# Mutating a minibinder against the ATP synthase epsilon chain

The target was the ATP synthase epsilon chain from Rhodobacterales.

Target sequence: MAANVQFDLVSPERKLTSVLVEQVQIPGADGDLTAMAGHEPTILSLRPGLLTATGAGVEEQYVVTGGFAELSADTISVLAELALPRGEMSQEVVTDLLKQATKAHEEAHPDEHHMTQKFLADLVHIAEDLGFHTNL

Starting binder sequence: SEKEEIKKELELRKKEIKEQEKLALKMIERAAKNGIVDKEKARKMVDNATKMQFESFDEAERELEKLQ

Backbone model:
């Protein structure tokens, strides 16, 4: 039997959800993972991608673009730079995000180009996976 | 050399972690201003994560120095 874990997802502007779930699939910057109850205390950075929380009668999907996840035995807390329910994604939102990421890459110091290029690439990938056009 | 190439990759990764830390602290400041998170608790969490990451790089550098 799967144990429940408290899942909290927030961005700087709002609380998105606070629910008991069985697992959360997290788009980690260093590799995707599935977090469950009993996880060793861990913190990880997020990449643009799809976050999926399931179990206990719940299925919630969010697009996140960055931030951090804190994992512990009984909680999973995510602070995302941007978080939207999957159903709130639109071509207009995708286009705005890509314009901002492209501008940030163009304006970034050369030392930061690896990070801004990876961010842009991950953003393009999730947008295309969700069926959106990524042409500017 | 292979040793120098590994050192360059370690330095690039360290820069990435420092930039991630800067971004995290900015996010925490914004979230705390809006009452979403406890500022000091969240800053301590990021400090611990950054410390753990740099400790792993210190271990990698020690192993690299053993390659004579």
């Amino acid at each position: 039997m799967a144990a429940n874990v408290q899942f909290d997802l927030v961005s700087p502007e709002r609380k998105l959800t606070s629910v008991l779930v069985e697992q959360v699939q997290i788009p980690g910057a260093d590799g995707d993972l599935t977090a469950m109850a009993g996880h060793e205390p861990t913190i990880l950075s997020l990449r643009p991608g799809l976050l999926t929380a399931t179990g206990a009668g719940v299925e919630e999907q969010y697009v996140v673009t960055g931030g951090f996840a804190e994992l512990s035995a009984d909680t999973i807390s995510v602070l995302a730079e941007l978080a939207l329910p999957r159903g709130e994604m639109s071509q207009e939102v995708v286009t705005d995000l890509l314009k901002q990421a492209t501008k940030a890459h163009e304006e970034a110091h050369p030392d930061e180009h690896h990070m801004t290029q990876k961010f842009l690439a991950d953003l393009v990938h999730i947008a295309e996976d969700l069926g959106f056009h990524t042409n500017l | 050399s292979e040793k120098e190439e590994i050192k360059k990759e370690l330095e690039l990764r360290k820069k990435e972690i420092k930039e991630q830390e800067k971004l995290a602290l900015k996010m925490i400041e914004r979230a705390a201003k809006n009452g979403i998170v406890d500022k000091e608790k969240a800053r301590k969490m990021v400090d611990n994560a950054t410390k753990m990451q740099f400790e792993s790089f210190d271990e990698a550098e020690r192993e690299l120095e053993k390659l004579q």

Every structure and binding outcome here was predicted by computer, and none was measured.

## I36K and M52K

The first mutant combined I36K in the binder's loop with M52K in helix 2, and it came out behind in the prediction. I36 had rested against the target's V10 and R14, while M52 had no consistent partner. The mutant could not be placed reliably on the target. Losing a hydrophobic loop contact was a plausible cause, but the effects of the two lysines could not be separated.

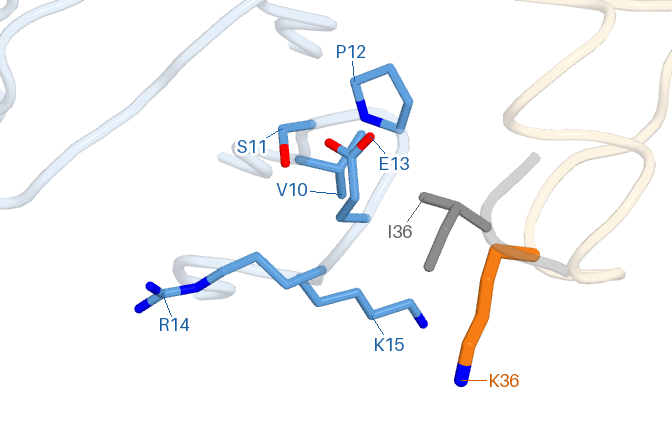
I36K overlaid on the parent's pose, with the old side chain in gray, the new one in orange and target residues V10 through K15 in blue. Here and below, any dashes link polar atoms that lie close in one sampled model; some don't hold up in repeat predictions, and the text doesn't count them.

## A31Y

A31Y, in helix 1, was expected to hurt. The alanine had sat against the target's P12, and with tyrosine there, no dependable binding pose emerged. The likely problem was size, with an aromatic ring taking a place that had held only a methyl group.

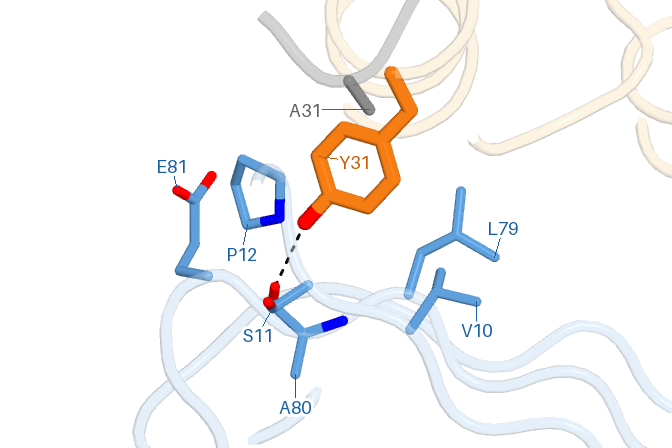
A31Y with target residues V10 to P12 and L79 to E81.

## N34F

Further along helix 1, N34F fell behind the parent sequence in the prediction. N34 had made a hydrogen bond to the backbone of the target's P12, which a phenylalanine side chain cannot do. That loss may have mattered, although the mutant's placement was too uncertain to show what the ring did instead.

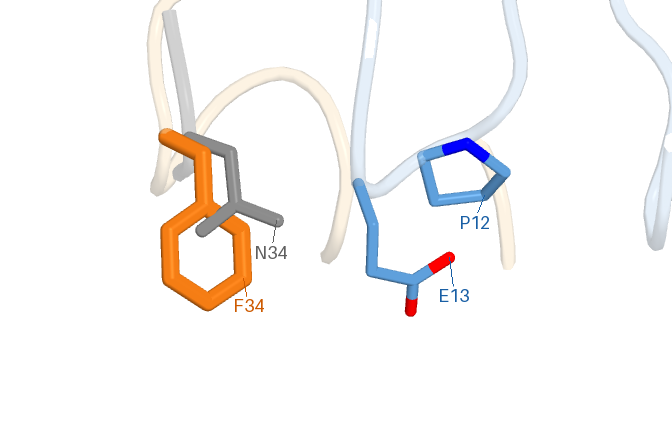
N34F laid onto the parent's pose, beside target residues P12 and E13.

## M45L

The helix 2 mutation M45L made no clear difference to predicted binding. Methionine had lain against the target's I43 and E70, whereas the shorter leucine only grazed E70. Those contacts apparently contributed little, and the starting design remained the parent sequence.

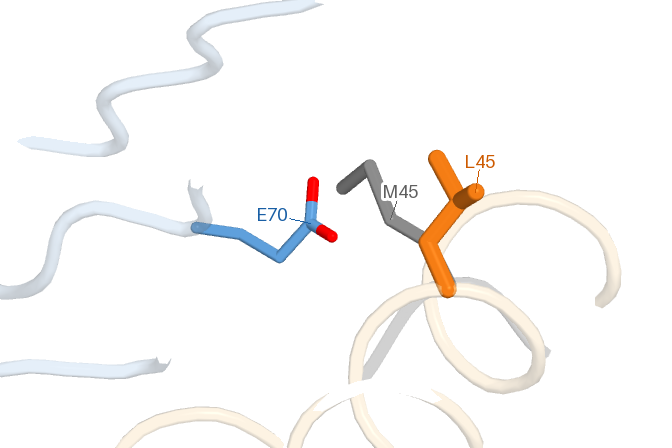
M45L near target residue E70, with the old binder laid onto the new pose.

## A24N

With A24N in helix 1, the mutant came out ahead in the prediction. Both alanine and asparagine contacted the target's F68, but the binder's I28 and M45 now met that ring too. The benefit may therefore have come from a closer fit of both helices around the aromatic side chain. A24N was carried into the parent sequence.

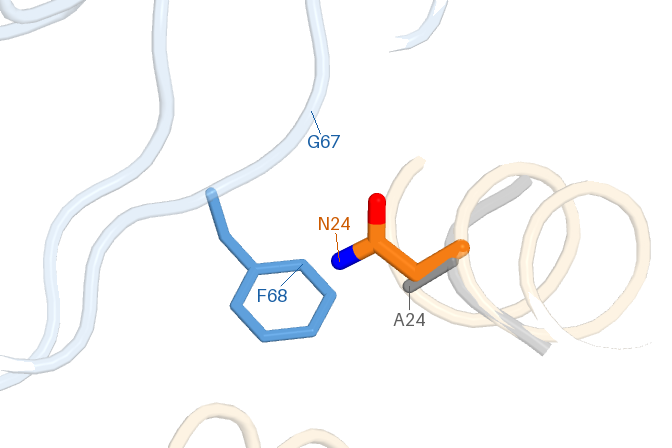
A24N with target residues G67 and F68.

## N34D and M45L

Pairing N34D with M45L was expected to hurt badly. In the parent, N34 hydrogen-bonded to the target's P12 backbone and M45 contacted the target's F68 and E70, but the mutant gave no trustworthy complex. Since M45L alone had been neutral earlier, N34D was the stronger suspect. Aspartate has nearly the shape of asparagine, yet it is negatively charged and cannot donate a hydrogen bond to a backbone carbonyl.

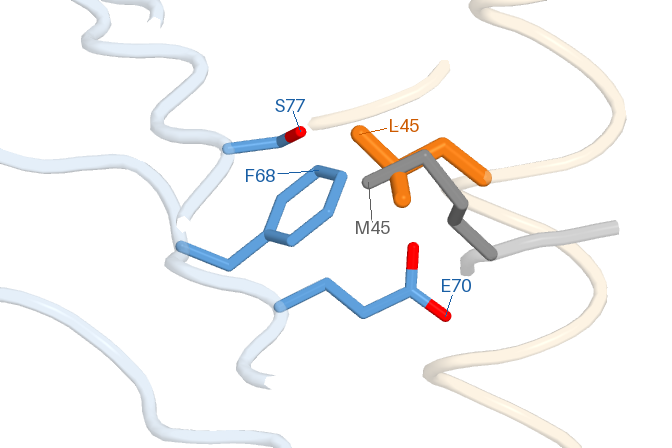
M45L with target residues F68, E70 and S77.

## K15E

Reversing a helix 1 charge with K15E left the prediction about level. The binder's K15 had leaned on the target's D111 and formed a salt bridge with it, while glutamate found no lasting partner. The bridge seemed dispensable, as is common for charge pairs that compete with water. The parent sequence kept its lysine.

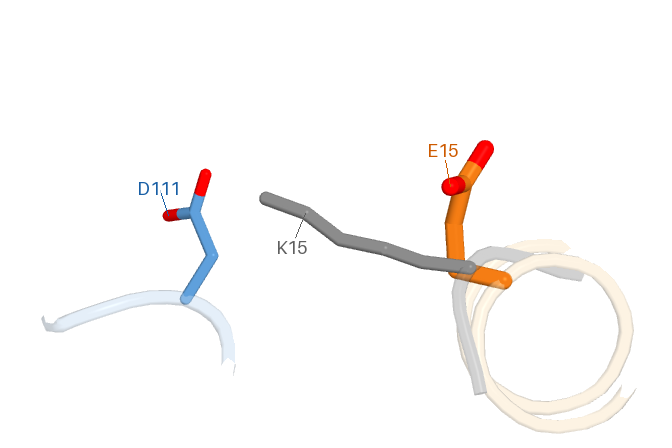
K15E beside target residue D111.

## E19V

E19V, also in helix 1, was expected to help. The glutamate had touched the target's M115 but held its negative charge near the target's E112. Valine made contact with both, and the binder's I36 gained contacts with the target's P12 and K15. Replacing charge repulsion with a small nonpolar surface was the likeliest explanation. E19V joined the parent sequence.

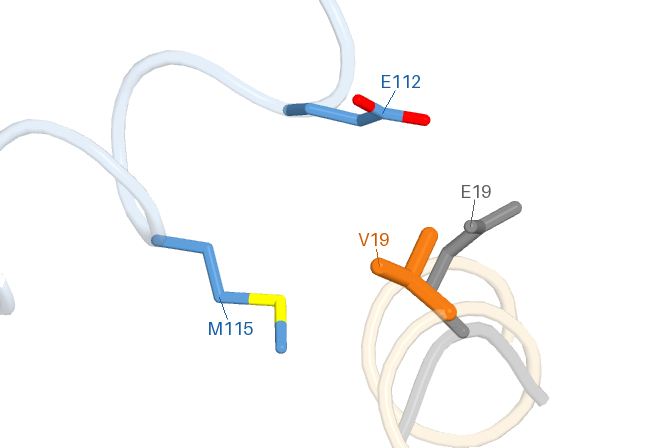
E19V with target residues E112 and M115.

## A49L

In helix 2, A49L put the mutant ahead in the prediction. Alanine had reached only the target's I43, whereas leucine spanned I43, L44 and F68. Elsewhere, the binder's R13 lost its salt bridge to the target's D30, and I36 lost touch with the target's P12. Covering more of the hydrophobic patch appeared to outweigh those losses, and A49L was kept.

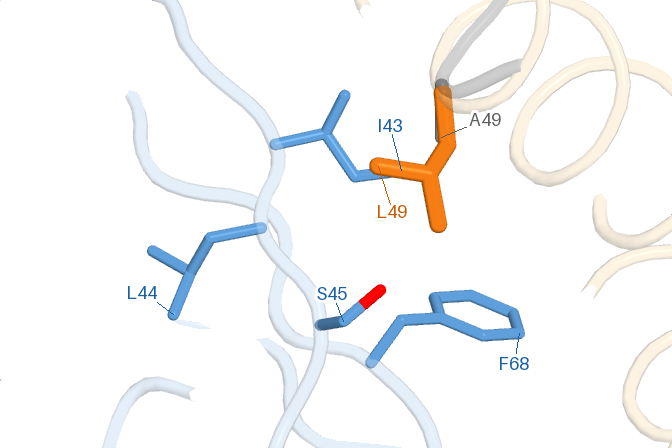
A49L with target residues I43, L44, S45 and F68.

## L12M and A31Y

The helix 1 double mutant carrying L12M and A31Y came out far behind in the prediction. L12 had contacted the target's D111, while methionine merely brushed the target's H114. Y31 pressed against the target's V10, S11, P12 and L79 and hydrogen-bonded to the backbone of V10 and A80.

Although the binder's M45 also gained the target's L79, its M27 lost the target's P12 and L79, and its I28 lost F68. The tyrosine probably made its new contacts by displacing existing ones. That fit the result for A31Y alone, though L12M may have added to the cost.

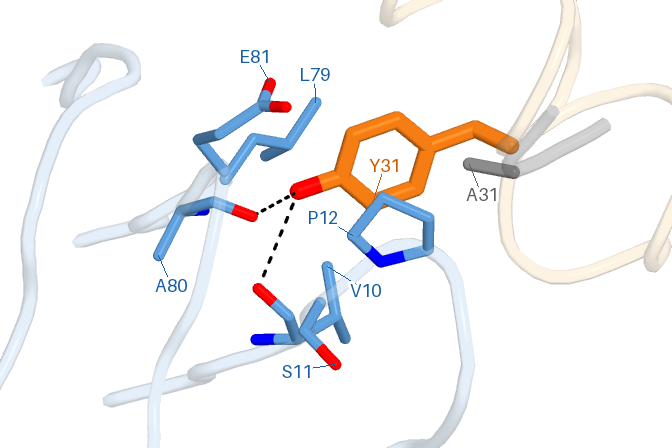
A31Y among target residues V10, S11, P12, L79, A80 and E81.

## A31V

A smaller substitution at the same position, A31V, was expected to hurt a great deal. Valine still touched the target's P12, but the binder's R30 lost its salt bridge to the target's E13, and I36 parted from the target's K15. The return of the bridge between binder R13 and target D30 did not compensate. Together with the tyrosine mutants, this suggested little room for anything larger than alanine.

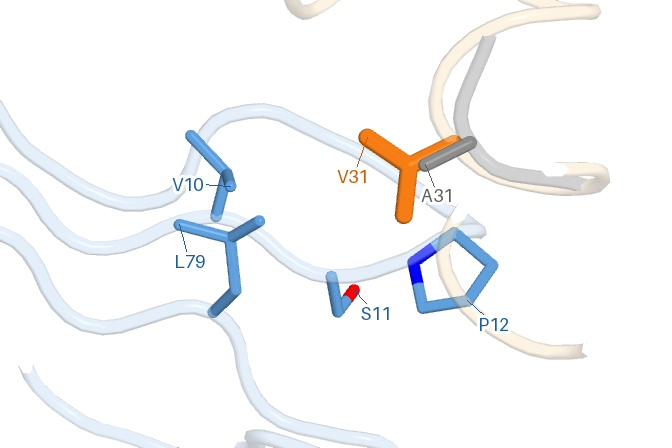
A31V with target residues V10, S11, P12 and L79.

## M45L on the updated parent sequence

Tried with N24, V19 and L49 in place, M45L came out roughly even in the prediction. Leucine kept methionine's contacts with the target's F68 and E70 and added I43, while the binder's M52 lost its own contact with I43. Either hydrophobic side chain seemed adequate, and M45 stayed.

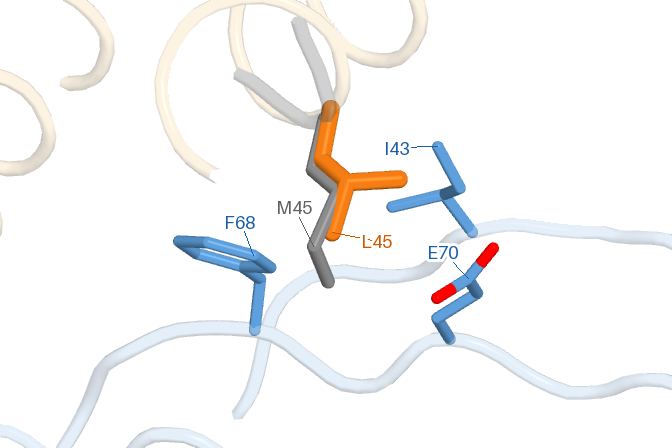
M45L with target residues I43, F68 and E70.

## M52H

M52H was expected neither to help nor to hurt. In this parent, the helix 2 methionine lay against the target's I43, which histidine only skimmed. That contact appeared to be a minor one, so losing most of it cost little. The mutation was not retained.

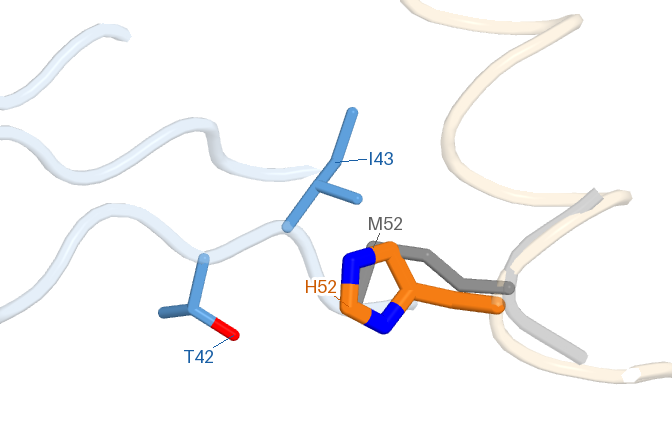
M52H beside target residues T42 and I43.

## N24M and R30M

Two methionines in helix 1, N24M and R30M, left the mutant behind in the prediction. M24 kept the contact with the target's F68 and added S45. M30 stayed against the target's P12 but lacked arginine's salt bridges to E13 and E81, while binder R13 regained its bridge to target D30. Losing the charge at position 30 was a reasonable explanation, though neither mutation was tested alone.

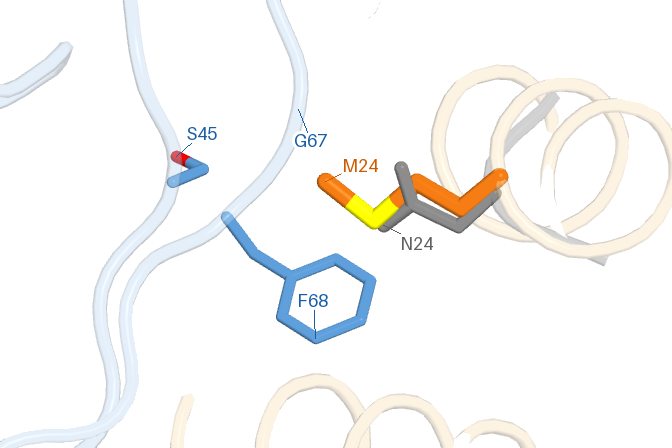
N24M with target residues S45, G67 and F68.

## M52K and F57V

Together, the helix 2 mutations M52K and F57V were expected to help. Where methionine had simply rested on the target's I43, lysine formed hydrogen bonds to the target's T42 and the backbone of I43. Position 57 had no persistent target contact as either phenylalanine or valine. The new bonds were the visible change, but an indirect effect of F57V could not be excluded. Both mutations entered the parent sequence.

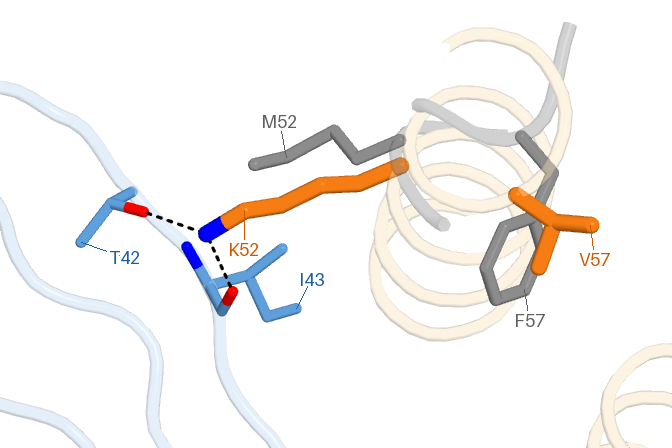
The M52K and F57V mutant with target residues T42 and I43.

## L49A

The reversion L49A came out far behind in the prediction. Alanine held on to the target's I43 but gave up L44 and F68, and the binder's Q53 lost its hydrogen bond to the target's S45. With the substitution now tested alone in both directions, leucine's reach across this hydrophobic patch looked central to the interface.

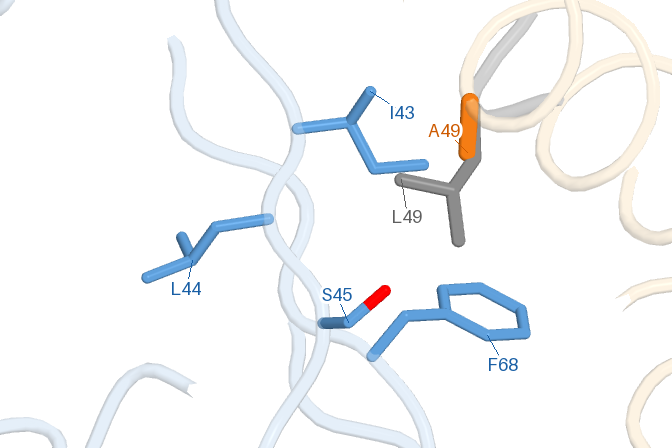
L49A with target residues I43, L44, S45 and F68.

## L12E and Q53E

Predicted binding was essentially unchanged by L12E in helix 1 plus Q53E in helix 2. Position 12 lost its contact with the target's D111, and the binder's K15 no longer lay against that aspartate either. E53 preserved the hydrogen bond to the target's S45, presumably because glutamate, like glutamine, can accept one from a hydroxyl. Neither mutation was kept.

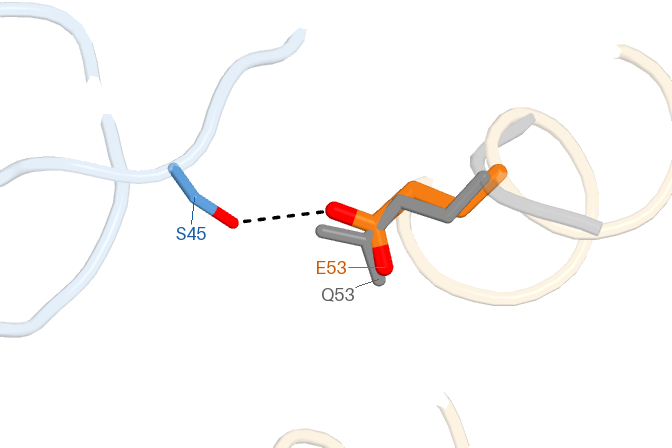
Q53E beside target residue S45.

## G35W and K52Y

The combination of G35W in the loop and K52Y in helix 2 was expected to hurt severely. G35 had made only glancing contact with the target's K15, and K52 had hydrogen-bonded to the target's T42 and I43. No reliable pose was found for the mutant, so contacts could not settle the cause. Glycine permits backbone angles unfavorable to tryptophan, which made a distorted loop one possibility, but the tyrosine could also have contributed.

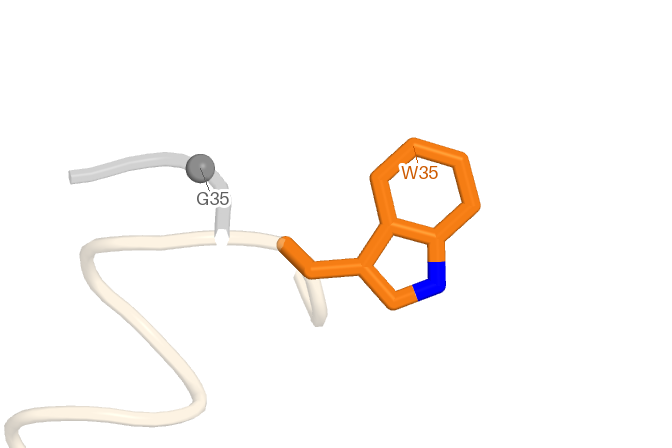
G35W laid onto the parent's pose, with no target residue near enough to be drawn.

## K52I

On its own, K52I finished about level with the parent sequence in the prediction. Isoleucine lost the hydrogen bonds to the target's T42 and I43 and scarcely reached I43 at all. Those bonds thus seemed unnecessary, which cautioned against crediting them for the earlier gain from M52K and F57V. K52 was retained.

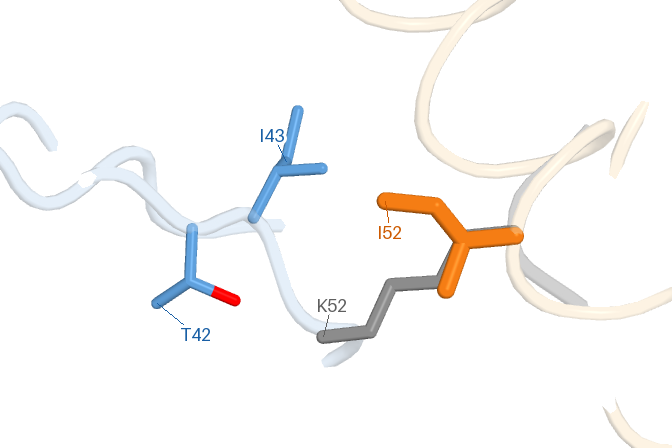
K52I beside target residues T42 and I43.

## The final design and what the target favored

The best design carried E19V, A24N, A49L, M52K and F57V. It came out far ahead of the start in the prediction, with a confidently modelled interface.

Final binder sequence: SEKEEIKKELELRKKEIKVQEKLNLKMIERAAKNGIVDKEKARKMVDNLTKKQFESVDEAERELEKLQ

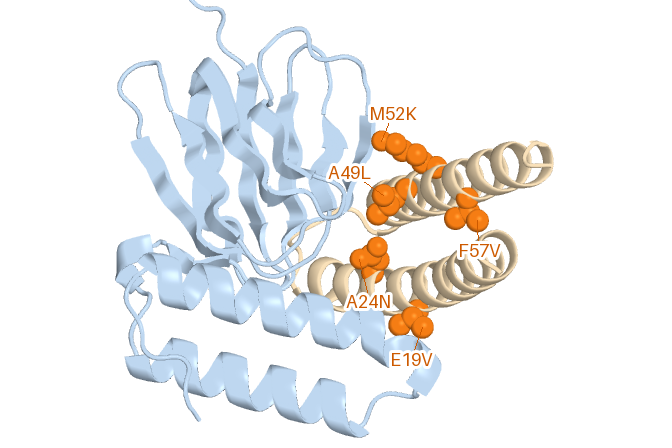
The whole final complex, with the target in pale blue, the binder in pale orange and side chains that differ from the start as orange spheres.

The predictions favored a binder that covered the target's hydrophobic patch at I43, L44 and F68. Leucine at binder position 49 had the clearest support, with N24, M27, I28, M45 and V46 also gathered around F68. Asparagine did better than alanine at 24, and either methionine or leucine served at 45. Near the target's E112 and M115, nonpolar valine at binder position 19 was preferred to glutamate.

Around the target's P12, the predictions favored a small alanine at binder position 31 and a hydrogen-bonding asparagine at 34. They also pointed to keeping the binder's positive R30 near the target's E13 and E81, along with G35 and hydrophobic I36 in the binder's loop, although that evidence came only from double mutants.

Binder positions 12, 15, 52 and 53 each tolerated some change, even where a salt bridge or hydrogen bond disappeared. The things to avoid were extra bulk at 31, loss of the amide at 34, a negative charge at 19 and a side chain at 49 too short to reach the target's L44 and F68.